A nanobody against a PLD phosphodiesterase domain-containing protein

The target, a PLD phosphodiesterase domain-containing protein from Chitinophagia: MAEPNQKKSHKYSPCNKVKLVRGGREYFDMLLLLINNAKESIHLQSYIYSDDETGCLIADALQAAVKRNVQVYLLADGYASQALSKEFIDGLNDAGINFKFFEPFYKSKYFYFGRRMHHKVFVADASYVLVGGINITNRYNDMPGQPAWLDFALYAEGEIAKQLCILCWKTWNDFATNMSITP

The starting nanobody, numbered sequentially rather than by an antibody scheme: QVQLVESGGGSAQPGGSLRLSCAVSGSIPLYLSMGWFRQAPGKQRELVARIYYARGTINYADSVKGRFTISRDNGWNTVYLQSNSLKPEDSAVYYCNVKSPKSFFGPRYEYWGQGTQVTVSS

Computed backbone of the complex, before any changes:
Amino acid sequence: MAEPNQKKSHKYSPCNKVKLVRGGREYFDMLLLLINNAKESIHLQSYIYSDDETGCLIADALQAAVKRNVQVYLLADGYASQALSKEFIDGLNDAGINFKFFEPFYKSKYFYFGRRMHHKVFVADASYVLVGGINITNRYNDMPGQPAWLDFALYAEGEIAKQLCILCWKTWNDFATNMSITP
Amino acid sequence: QVQLVESGGGSAQPGGSLRLSCAVSGSIPLYLSMGWFRQAPGKQRELVARIYYARGTINYADSVKGRFTISRDNGWNTVYLQSNSLKPEDSAVYYCNVKSPKSFFGPRYEYWGQGTQVTVSS
């Protein structure tokens, strides 16, 4: 019997490698490691991004990546991250981090009206991926006297990383804005 | 091909200073840490200083704390060891080391330079 669908099997087999990553210190150590190793591009899309200790820690690493000539794209949900100050956002942009809010009403009111970006995706160099429920805020990091909220992410390598990079670009291009919808 | 090239070694008088450099060339997929080791004649190779990529944590050997400073360039392609207040017991061959994570699914790699001699007069 011929193996006519061998190529289709390989698309669903271990061409992608995945690993479970616990929230808290493990997640943020891996995120920092991947940011600090990035050579070409970073997409970080987060539902909540706070300008607390955790948010500043990640912003500093992203700024260092920009100084290495890495292209950095940071996307945060416009509603869930609306507490970010103008000063913090200006600081990101001044550092060369391309920052935008996810605001689907602005770009695609017929299709995404009222929807929020709940995904949390990190992609470095279209090659290394973290996907999961971890937000960039102290609540999801191990802090002195307060353990992180229990959650998980997946670390992945392989074809999935290229696909998630394409998805991150699509979200960035189609649903992101510099402008607040709130008048 | 990965190569680690040390420079900045040489002779110094006690109390003097040397700055060692290690340039990394070639393709290393992921870095875990960069650091310096040394080996004196008849002794085992020992850690001098290491800096980790995740949080920038630095570990020094007790024998060099307060005298040596490890640093790196913005691109993480070069690591430095500023070696102040040198003593005769600091005389050794100094080796650059890069520890790579196993791409989290592959083997762990350690890369070594060929070494640079530091000699402190007695």

Every structure and every effect on binding described here comes from computation, not experiment.

1. The binder's R55, in CDR2, forms a salt bridge with the target's D29 and lies against its L32 and similarly charged R25. After R55Y, how well does the nanobody bind? Probably far less well than before. The model finds no convincing placement for this candidate. Tyrosine cannot supply the charge that pairs with D29, which suggests that the salt bridge outweighs any repulsion from R25.

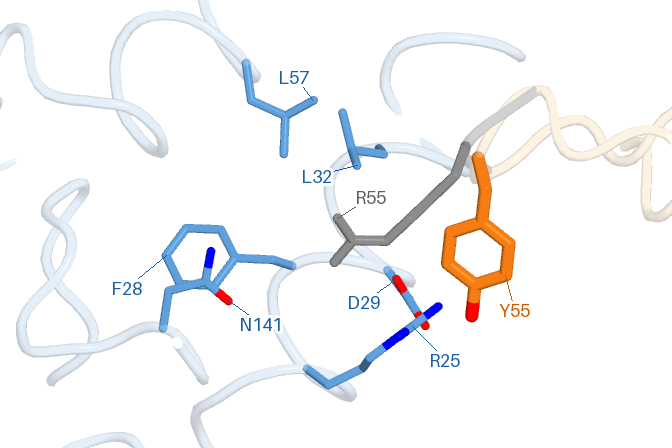
R55Y is overlaid on the earlier pose near target R25, D29 and L32, with the old side chain gray, the new one orange and target residues blue. In every panel, a dashed line is a polar contact in that particular model; only those that persist from model to model count as bonds in the text.

2. Next door, the binder's A54 rests on the target's helical D29 and L33 and makes a backbone hydrogen bond to N36. Would A54F make the binder better? Probably not; it looks much worse. No reliable complex emerges, perhaps because a broad, rigid ring cannot fit where a methyl group sits close against the helix.

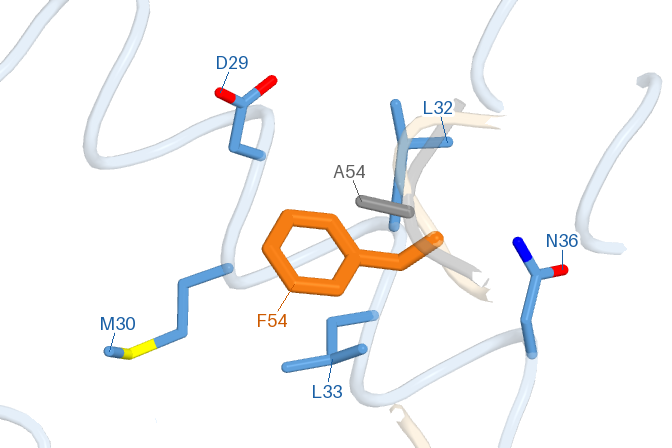
A54F is overlaid on the earlier pose beside target D29, L33 and N36.

3. In CDR3, the binder's F104 touches the target's M30. In the computational model, does F104L tighten or loosen the complex? It tightens it, and this candidate becomes the running best. The leucine reaches target L33 and Y155 as well as M30, and its backbone hydrogen-bonds to E157. Elsewhere, binder L32 meets target L33, and binder S103 bonds to E157. A smaller, still hydrophobic side chain seems to let the loop settle more closely.

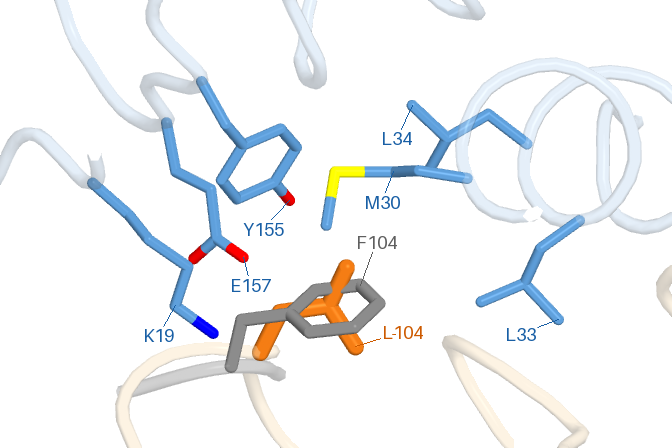
F104L is shown with target M30, L33, Y155 and E157.

4. The binder's L30, in CDR1, lies against the target's N37 and Y128. How would you characterise the effect of L30Y? Strongly unfavourable: predicted binding suffers badly. With the position of the nanobody now uncertain, we can only infer that the site suits a compact aliphatic group better than a long ring with a polar tip.

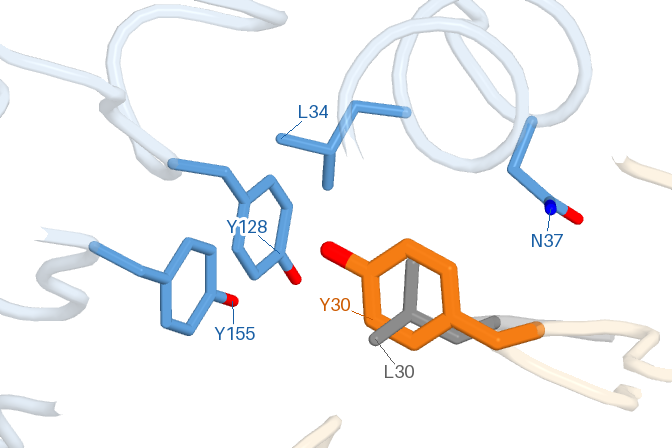
L30Y is shown with target L34, N37 and Y128.

5. Return to the binder's A54, with its contacts to target D29 and L33 and its backbone bond to N36. Is there any binding benefit from A54Y? None; it is a predicted liability. The tyrosine keeps only the contact with D29. As with phenylalanine, an inflexible ring is probably awkward this close to the helix.

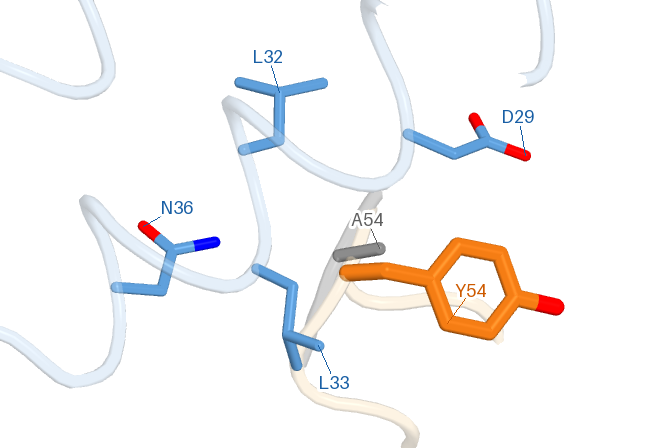
A54Y is shown beside target D29, L33 and N36.

6. The binder's Y31, in CDR1, makes a backbone hydrogen bond to the target's N37. True or false: Y31W makes the nanobody a weaker binder? True, it is predicted to be much weaker, and it has no dependable docked position. Tryptophan can offer the same backbone bond, so that contact does not explain the result. The larger ring may disturb the shape of the loop.

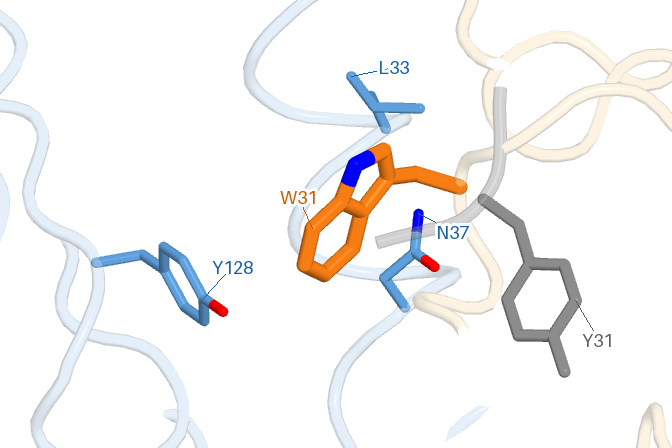
Y31W is overlaid on the earlier pose near target L33, N37 and Y128.

7. The binder's F105, in CDR3, spreads across the target's K17, V18, K19, Y155, A156 and E157, mostly strand residues. After F105Y, how well does it bind? Probably far less well. The tyrosine hydrogen-bonds to Y155 and E157 but stays packed only against E157. Binder L30 gains target L34 and binder L104 gains K19, while binder L32 and L104 both leave target L33 and the S103 bond to E157 disappears. The hydroxyl apparently draws the ring out of a broad nonpolar fit, which the new bonds cannot replace.

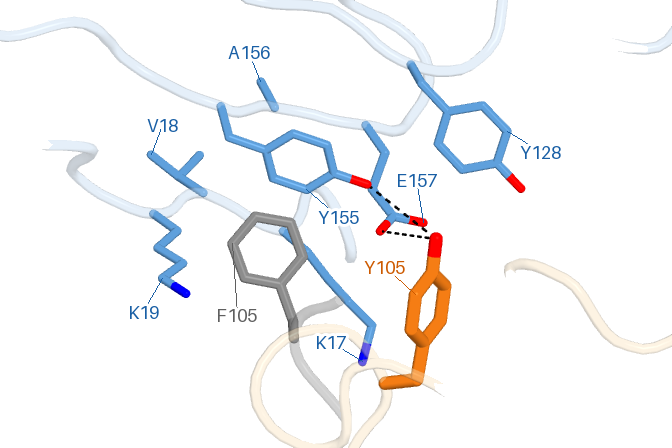
F105Y is shown with target K17, V18, K19, Y155, A156 and E157.

8. The binder's S103, also in CDR3, hydrogen-bonds to the target's E157. Would S103N make the binder better? Probably not; it looks unchanged, so serine stays. Asparagine only grazes E157, and binder L104 loses touch with target L33. Neither the serine's bond nor that packing appears essential.

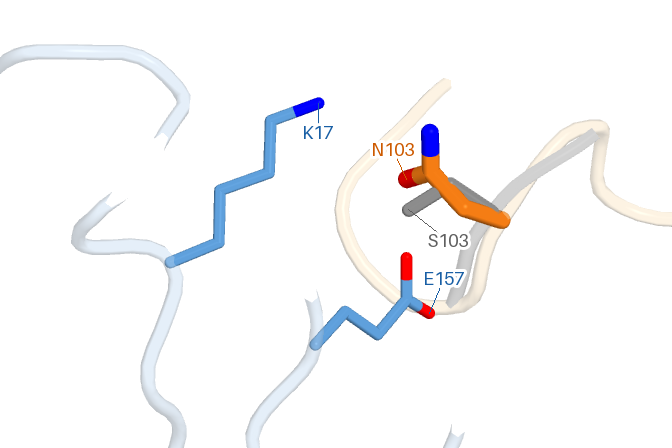
S103N is shown near target K17 and E157.

9. The binder's L32, in CDR1, leans on the target's L33. In the model, does L32A tighten or loosen the complex? It loosens it greatly, leaving no trustworthy arrangement of the two proteins. Alanine is probably too short to reach L33. The leucine may also brace the binder's own loops, since one contact seems little to account for so large a loss.

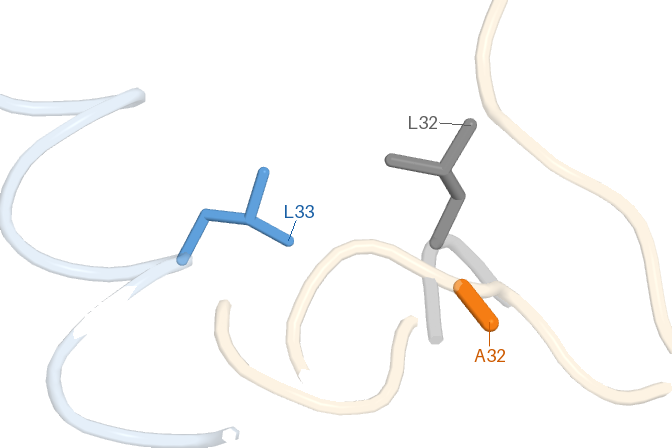
Binder L32A is overlaid on the earlier pose beside target L33.

10. The binder's R108, in CDR3, has no lasting contact with the target. What is the effect of R108E on binding? Favourable: predicted binding improves, and this mutation joins F104L in the running best. The glutamate makes no lasting contact either, and binder L104 slips off target L33, so the contacts do not explain the gain. Longer-range electrostatics is one possibility, as CDR3 binds near the target's K17 and K19.

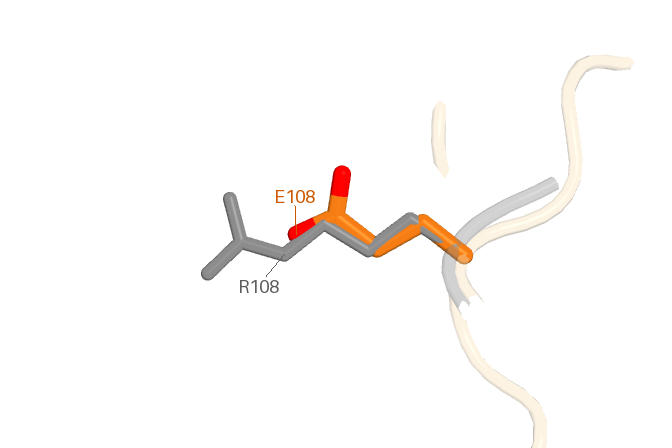
R108E is shown with no target residue close enough to draw.

11. The binder's F105 still covers target K17 to K19 and Y155 to E157. Does F105R bring any binding benefit? No, it is predicted to do harm. Arginine forms a salt bridge with E157, bonds to the backbone of N16 and K17, and packs against K17, V18 and Y155, but gives up K19 and A156. Binder L104 regains target M30, while backbone bonds from binder I28 to target K39 and from L104 to K19 vanish. Again, polar bonds seem a poor exchange for nonpolar coverage.

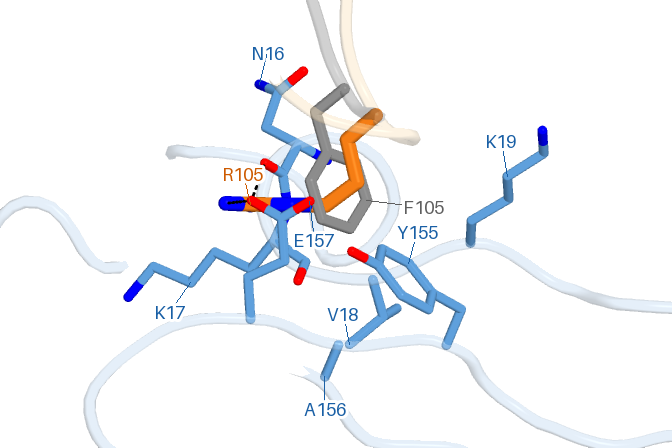
F105R is shown with target N16, K17, V18, Y155 and E157.

12. The binder's A54 continues to touch target D29 and L33 and to bond to N36. True or false: A54M weakens binding? False; predicted binding barely shifts, and alanine is retained. Methionine contacts only D29, while binder L104 recovers target L33. Tyrosine loses the same contacts here and fares worse, so the difference may be that a flexible chain can bend aside where a ring cannot.

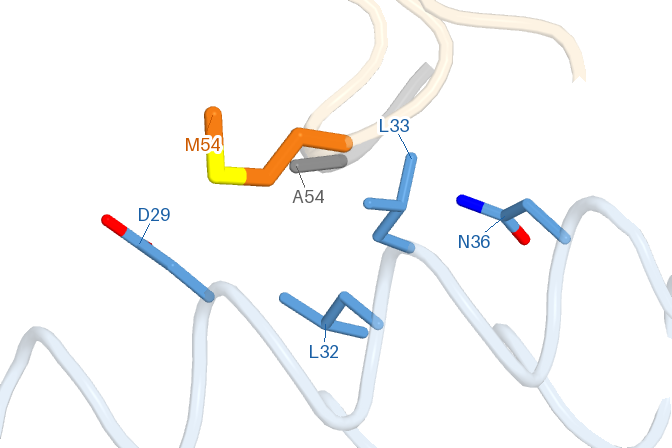
A54M is shown beside target D29, L33 and N36.

13. The binder's G106, in CDR3, makes no persistent contact with the target. After G106D, how well does the nanobody bind? Probably about as well as before, and the mutation is not carried forward. The aspartate just brushes target K17, and binder L104 picks up target M30 and L33. The new charge may be too loosely engaged with the lysine to matter.

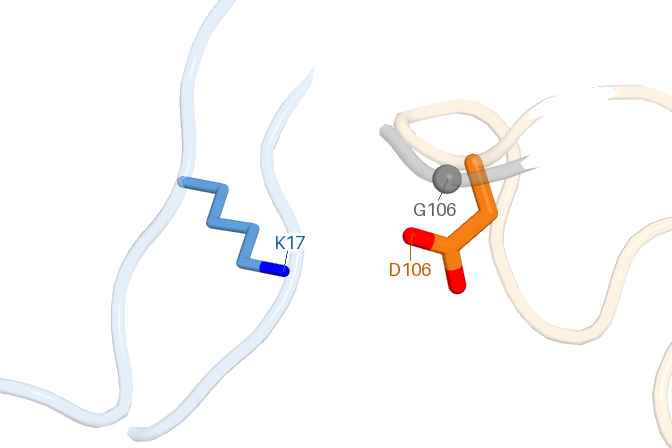
G106D is shown near target K17.

14. The binder's Y53, in CDR2, now engages the target only through a backbone hydrogen bond to N36. Would Y53V make the binder better? Probably, yes, and this candidate becomes the running best. Valine keeps that bond and adds packing against target L33, while the binder's framework residue N74 gains a bond to the backbone of target A64. A short, branched side chain seems to fit against the helix better than the ring.

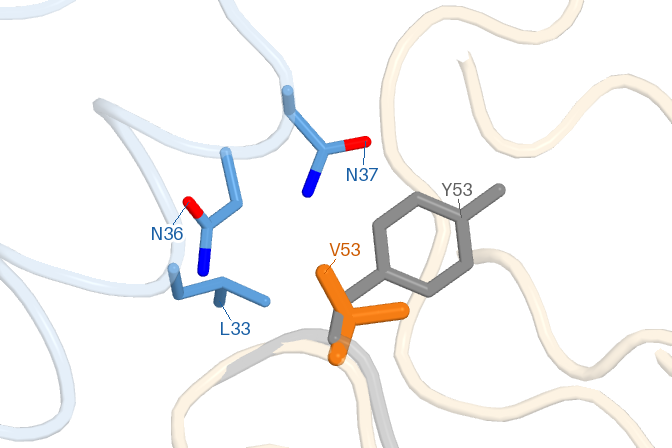
Y53V is shown with target L33, N36 and N37.

15. Consider again the binder's F105, lying over target K17 to K19 and Y155 to E157. In the model, does F105L tighten or loosen the complex? Neither; it is about the same, so phenylalanine remains. Leucine keeps all of that packing except A156, although the backbone bonds from binder I28 to target K39 and from L104 to K19 are lost. Set beside tyrosine and arginine, this suggests that being nonpolar matters more here than being aromatic.

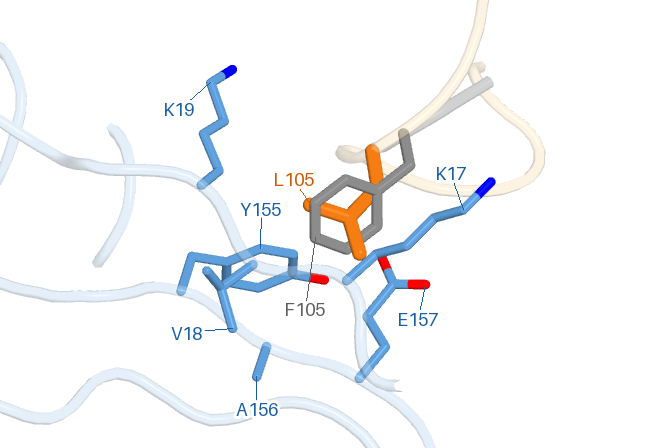
F105L is shown with target K17, V18, K19, Y155, A156 and E157.

The best design overall carries Y53V, F104L and R108E. It is predicted to bind far better than the start, with a confidently modelled interface.

Its sequence: QVQLVESGGGSAQPGGSLRLSCAVSGSIPLYLSMGWFRQAPGKQRELVARIYVARGTINYADSVKGRFTISRDNGWNTVYLQSNSLKPEDSAVYYCNVKSPKSLFGPEYEYWGQGTQVTVSS

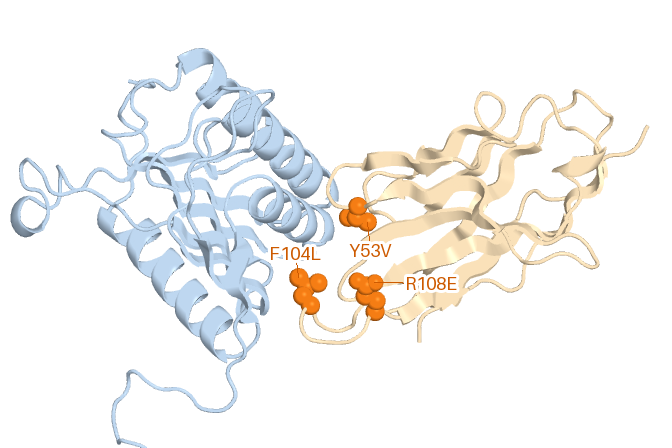
The final complex has the target in pale blue, the binder in pale orange and the side chains that differ from the start as orange spheres.

What, then, does this target want? Along its helix, the predictions favour arginine at binder position 55 to pair with target D29, and valine at 53 and leucine at 32 to pack against target L33. They favour keeping leucine at binder position 30, against target N37 and Y128, and tyrosine at 31. Position 54 takes alanine or flexible methionine. Backbone hydrogen bonds to target N36, N37 and K39 accompany this packing.

On the target's strands, the predictions favour leucine at binder position 104, beside target Y155, and phenylalanine or leucine at 105. Binder positions 103 and 106 tolerate the polar changes tried, and glutamate is preferred to arginine at 108, outside the direct interface. The changes to avoid in the binder are aromatic rings at 30, 54 and 55, a larger ring at 31, shortening L32, and a hydroxyl or positive charge at 105, even when it makes new hydrogen bonds.